How does a small helical protein hold a surface that is both greasy and acidic? This site, on a DUF600 family protein from Eubacteriales, mixes aromatic and aliphatic side chains with carboxylates, which are costly to strip of water unless they find a partner. Every structure and binding effect described here was predicted by computation, and none was measured.

The target sequence, possibly one domain of the protein, was: MKAGDGLKSNQIHEDPKRLQEFYERIGNLLFSLLPDNWDHVVMGYFLEGEDHVPHQQILYDAQGGGDYLDLMEKVWDNETLEDAVLDLGDICAAMQEYCKSCGDDWQSITFRMQSDGSFSTQYDYNTIDYYDARYIQDWQSKSLD

The starting minibinder, 63 residues long, was: PSERDEAQIAFLLRLKEAVKRGEVSPEEAERIVREVERATPNRDVKDVGLQLRLWPKFLMRRQ

Predicted complex (target, then binder):
Amino acid sequence: MKAGDGLKSNQIHEDPKRLQEFYERIGNLLFSLLPDNWDHVVMGYFLEGEDHVPHQQILYDAQGGGDYLDLMEKVWDNETLEDAVLDLGDICAAMQEYCKSCGDDWQSITFRMQSDGSFSTQYDYNTIDYYDARYIQDWQSKSLD
Amino acid sequence: PSERDEAQIAFLLRLKEAVKRGEVSPEEAERIVREVERATPNRDVKDVGLQLRLWPKFLMRRQ
Repeated sequence: MKAGDGLKSNQIHEDPKRLQEFYERIGNLLFSLLPDNWDHVVMGYFLEGEDHVPHQQILYDAQGGGDYLDLMEKVWDNETLEDAVLDLGDICAAMQEYCKSCGDDWQSITFRMQSDGSFSTQYDYNTIDYYDARYIQDWQSKSLD
Repeated sequence: PSERDEAQIAFLLRLKEAVKRGEVSPEEAERIVREVERATPNRDVKDVGLQLRLWPKFLMRRQ
């Protein structure tokens, strides 16, 4: 890790293949739970507060659309989708435990993916005040750039 | 958010603590959360409600 270059994900991990496996599991699950014809998806996983309560956000756009849709709104009435979201949370939790064991104790991850399978990640190491109204609004604004 | 929306979020967070203490069952909490979700147009309230619906299920899967 070099000062002045900005922090990139996975620079301190001892086994980058294991981290890549987590990213592939996240990506594959997102492909399976999104409807056809999406272009971009943004997934957020947040460990809220002292209890580290997991919170999730999944936003996507339709092919050629300008607006993002909130996949989580569909979870209330779709048991298969709810199960997939819970599976995604399990993968994120396991990945966080692995990263933490390597000294990389992030509190949230933003996972962005395009329909061609290319992706990027960003991490937040600060305590997550998820219920502060500005927190999610700011996260959404930055994530949808 | 409105004062009503903030009060609903505060109510949901108190419900979360009641579930943690065993004072409200996960099933009853889900019923209450769904009633709040159906009654509000506010996305933040809906989001908090959904996260609290999912939280006990995450805990059960990790057991």

Its third helix made most of the contacts, with the first two helping at the edges. Each round altered the current lead and was judged against it.

Round one, R43P, reduced predicted binding. Binder R43, early in the third helix, had only grazed target E73, yet the variant had no reliable pose. Proline removes both a positive charge and a backbone NH, and either loss could have mattered.

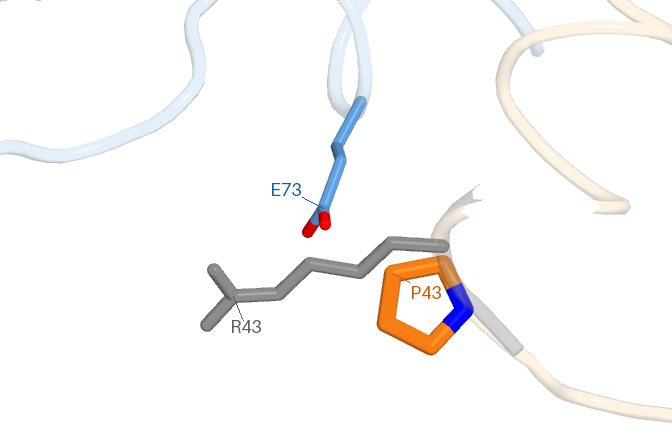
R43P near target E73, with the old side chain gray, the new one orange and target residues blue. Only one of the repeated predictions is pictured each time, with dashes for its possible hydrogen bonds; some don't hold up in repeat predictions, and the text doesn't count them.

Round two combined D47E, W55F and F58W, and was far inferior by the score. In the third helix, D47 had hydrogen-bonded to target Q57 and Y130, W55 had rested on target V53 and P54, and F58 on target P54 and G89. Exchanging large and small rings may have spoiled the fit, but no dependable pose emerged to show which change was responsible.

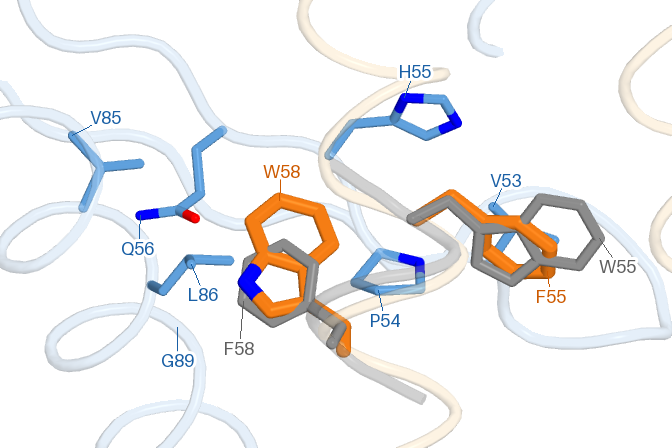
W55F and F58W among target V53, P54, L86 and G89.

In round three, D47E alone lowered predicted binding. Glutamate kept the hydrogen bond to target Q57 but lost both bonding and packing with Y130, while binder R53 stopped packing against target W76. The charge was the same, so the extra methylene probably made it harder to position.

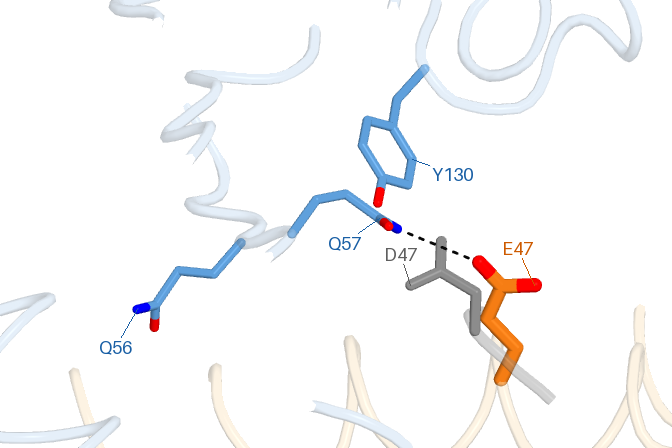
D47E beside target Q57 and Y130.

With D44N, L52V and K57M in round four, predicted binding fell sharply. Binder D44 and L52 had merely brushed target Q137 and Y131, whereas K57 had lain against target E82 and L86 and formed a salt bridge with E82. Methionine cannot supply that charge, though the variant's uncertain placement and the other substitutions left the cause open.

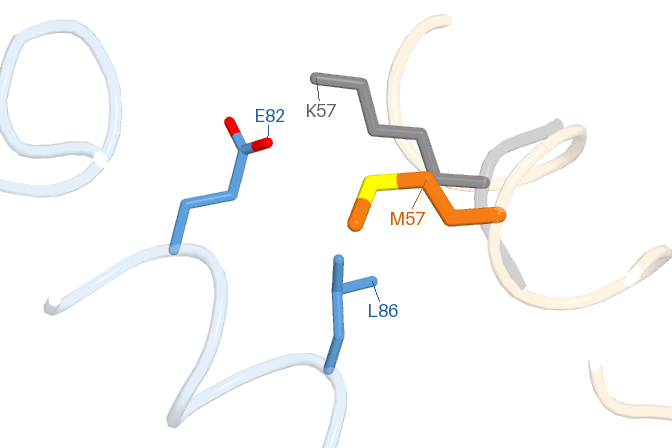
K57M, overlaid on the earlier pose, with target E82 and L86.

Round five brought R34P, L50F and R53W, and a much inferior score. Both binder arginines had packed against target W76 and hydrogen-bonded to its backbone, with R34 also pairing with target D77 and R53 with E82. Binder L50 had nestled against target M72, V75 and W76. The variant could not be placed with confidence; a proline in the second helix, lost charges and added bulk were all plausible reasons.

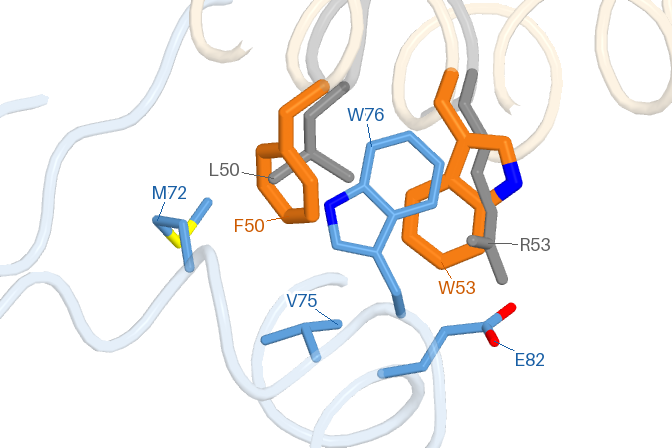
L50F and R53W near target M72, V75, W76 and E82.

R34Q, V48I and F58V, in round six, also greatly reduced predicted binding and left no trustworthy pose. Glutamine gave up the charge facing target D77, isoleucine enlarged the side chain against target Y131, and valine removed the ring over target P54 and G89. Their effects could not be separated.

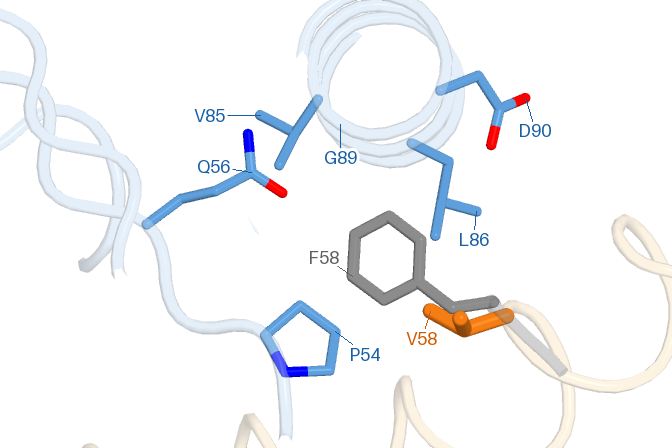
F58V near target P54, L86 and G89.

Round seven's single substitution, R61F, was far inferior by the score. Near the end of the third helix, R61 had laid its stalk on target L86 and its charged tip against D87 and D90. Phenylalanine might suit the leucine but offers the aspartates no counter-charge, which likely explains why the model found no convincing pose.

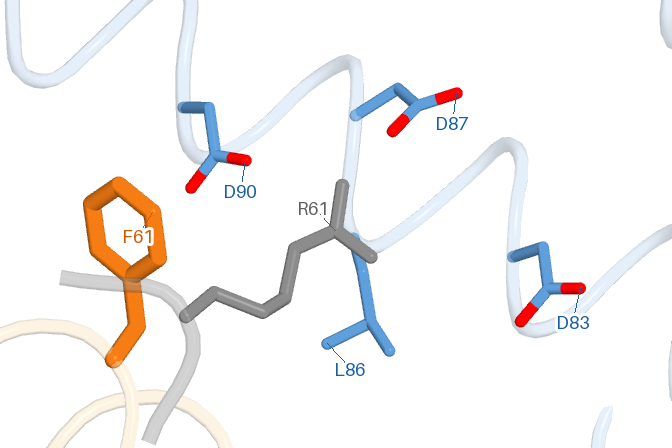
R61F, overlaid on the earlier pose, with target L86, D87 and D90.

In round eight, K16Y improved predicted binding. This first-helix position traded a salt bridge with target E48 for packing against target V53, and binder E17 no longer sat close to the like charge of target D51. Covering a nonpolar patch and easing that repulsion may have outweighed the lost ion pair. K16Y was carried forward in the current lead.

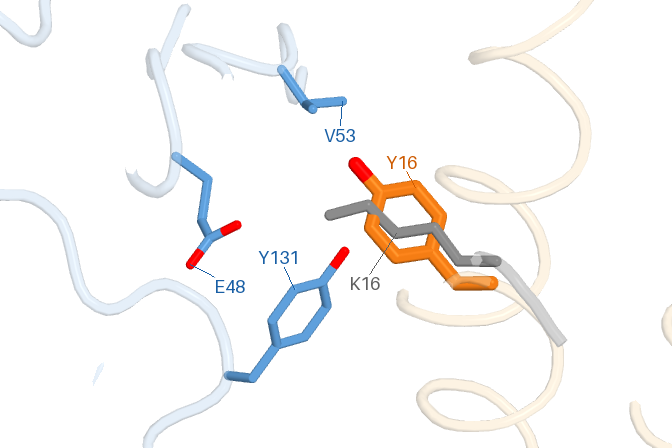
K16Y with target E48, V53 and Y131.

Round nine, with K20R, K57N and R62A, sharply reduced predicted binding. The original binder residues had formed salt bridges with target D51, E82 and E97, respectively. Arginine preserved the charge at 20, but the other substitutions removed positive charges from an acidic interface. That was a reasonable suspect, although there was no reliable pose to check.

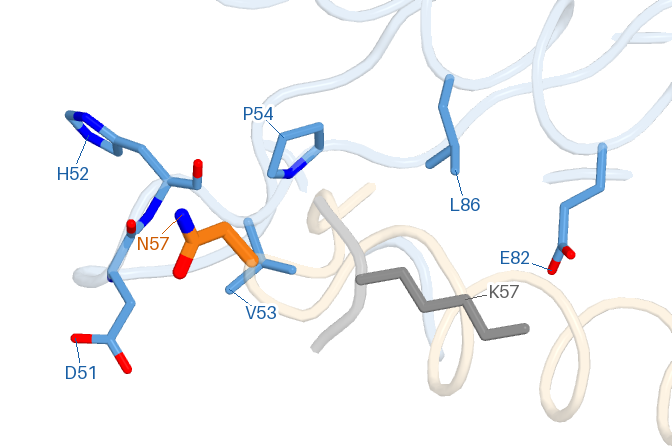
K57N, overlaid on the earlier pose, with target E82 and L86.

R34K, in round ten, was inferior by the score. In the current lead, R34 packed against target W76; lysine hardly reached it. Arginine's flat guanidinium group probably covered the indole better than a small ammonium group could.

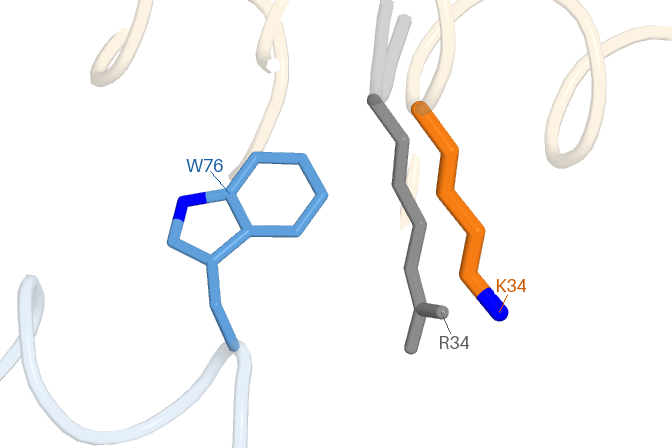
R34K beside target W76.

Round eleven joined Q8R, P41T and D47E, and predicted binding dropped steeply. Neither Q8, in the binder's first helix, nor P41, in a loop, had steadily touched the target; D47 had engaged target Q57 and Y130. Losing proline may have loosened the loop, but with the pose unresolved this remained a guess.

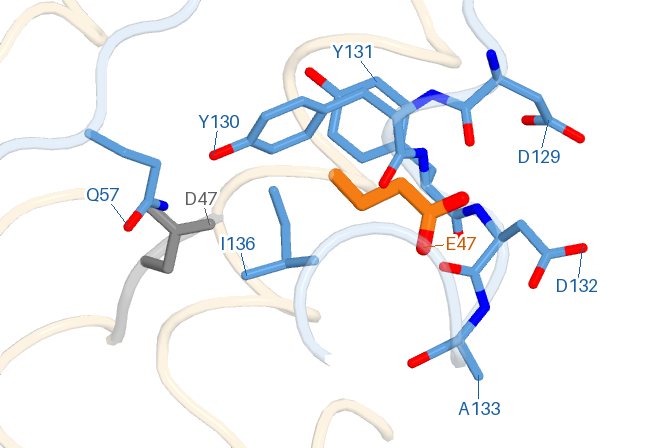
D47E, overlaid on the earlier pose, with target Q57, Y130 and Y131.

P1M, Q8R and D47E left predicted binding essentially unchanged in round twelve. Binder positions 1 and 8 stayed clear of the target, and E47 retained the contacts with target Q57 and Y130. Binder Y16 gained packing and a hydrogen bond with target E48, while K57 lost its packing on target E82, perhaps an even trade. The current lead stayed.

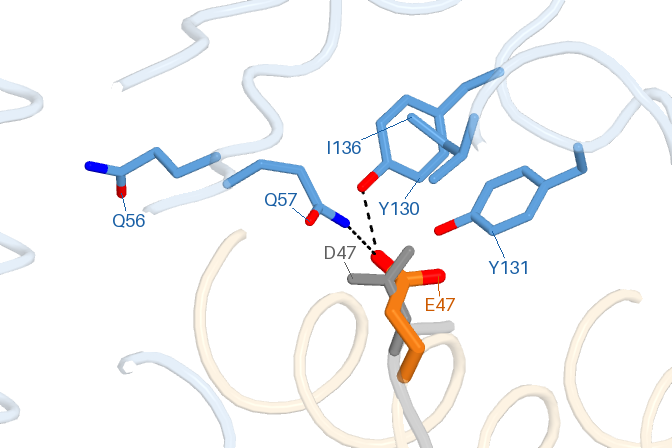
D47E with target Q57, Y130 and Y131.

Round thirteen applied D47E alone to the current lead, and the score was inferior. The contacts with target Q57 and Y130 survived, so local chemistry did not explain it. Elsewhere, binder Y16 bonded to target E48 and binder K46 met target W76, but binder V33 left W76 and R62 lost its salt bridge to target E97. Here and in round three, the longer side chain may have shifted how the binder sat.

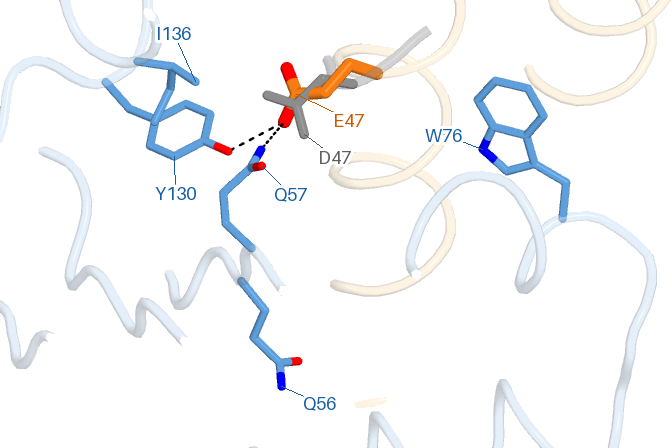
D47E with target Q57, W76 and Y130.

M60I, in round fourteen, reduced predicted binding. Neither side chain steadily contacted the target, and binder R43 even gained a salt bridge to target D70. The contacts gave no explanation, though beta-branched isoleucine generally suits a helix less well than methionine.

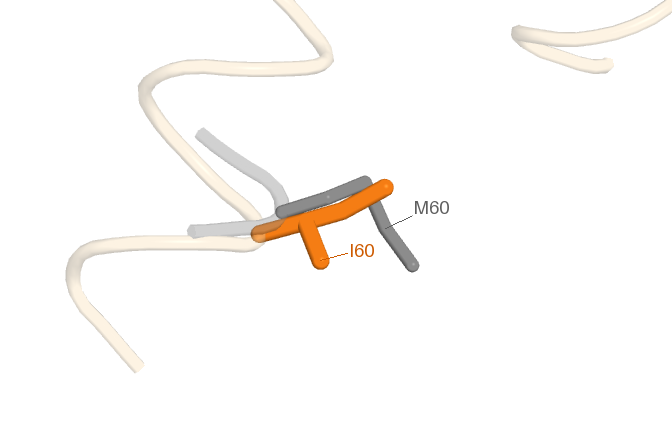
M60I, with no target residue close enough to draw.

Round fifteen introduced A39Q, G49A and P56V, and was far superior by the score. None of the new residues steadily touched the target, and only G49 had previously skimmed target W76. Binder Y16 gained packing on target E48 and H55 and a hydrogen bond to E48, while binder V33 left W76 and D47 lost its hydrogen bonds to target Q57 and Y130.

Why might this help? A39Q lay in the second helix, and the others in the third. Glycine makes a helix floppy and proline interrupts its backbone hydrogen bonds, so replacing them may have steadied the main binding helix. No substitution was tested alone, and all three entered the current lead.

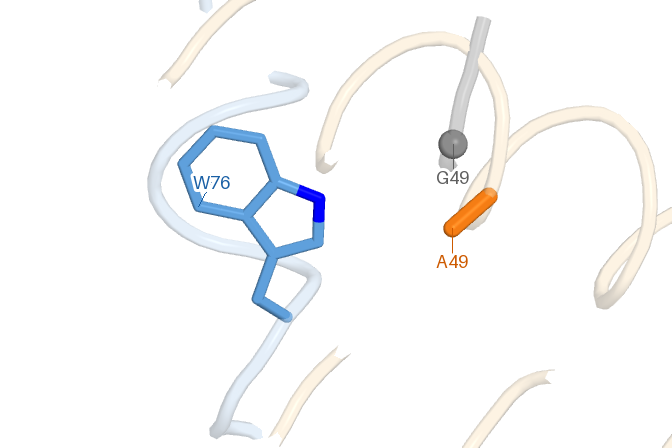
G49A near target W76.

In round sixteen, E3A made no appreciable difference to predicted binding. This first-helix position had no steady target contact before or after, and the substitution was not kept.

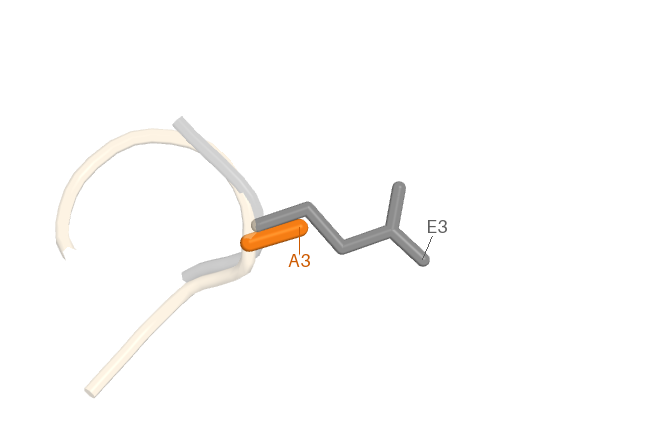
E3A, with no target residue near enough to show.

The best design overall came from round fifteen and carried K16Y, A39Q, G49A and P56V. It was far superior to the start by the score, with a confidently predicted interface.

Its sequence was: PSERDEAQIAFLLRLYEAVKRGEVSPEEAERIVREVERQTPNRDVKDVALQLRLWVKFLMRRQ

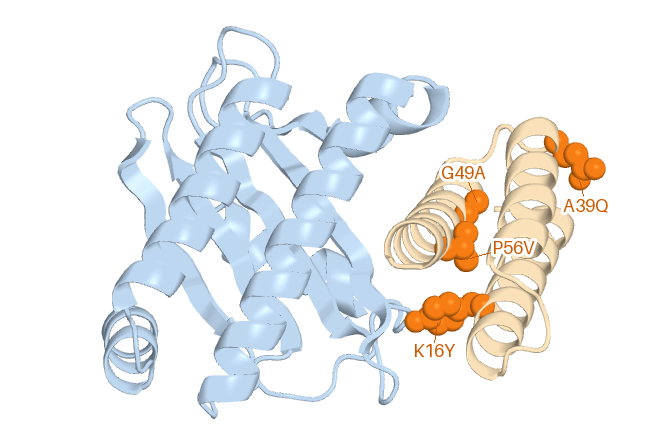
The final complex, with the target pale blue, the binder pale orange and side chains that differ from the start as orange spheres.

So what did this target want? The predictions favored a nonpolar center: binder L50 against target M72, V75 and W76, L54 against V85 and L86, W55 and F58 around P54, and L13 and V48 on Y131. Binder Q51 added a hydrogen bond to the backbone of target Q56. At binder position 16, they preferred tyrosine to lysine, its ring covering target V53, H55 and Y131 and its hydroxyl available to E48.

Around that center, the favored design met acids with long, positive side chains: binder K20 faced target E48 and D51, R43 faced D70 and E73, R53 and K57 faced E82, R61 faced D87 and D90, and R62 faced E97. Of these, only R43 and R61 were tested singly.

The predictions argued against phenylalanine at binder position 61, proline at 43, lysine at 34, isoleucine at 60 and, less consistently, glutamate at 47. They favored a third helix free of its internal glycine and proline, although that lesson rested on a combined change.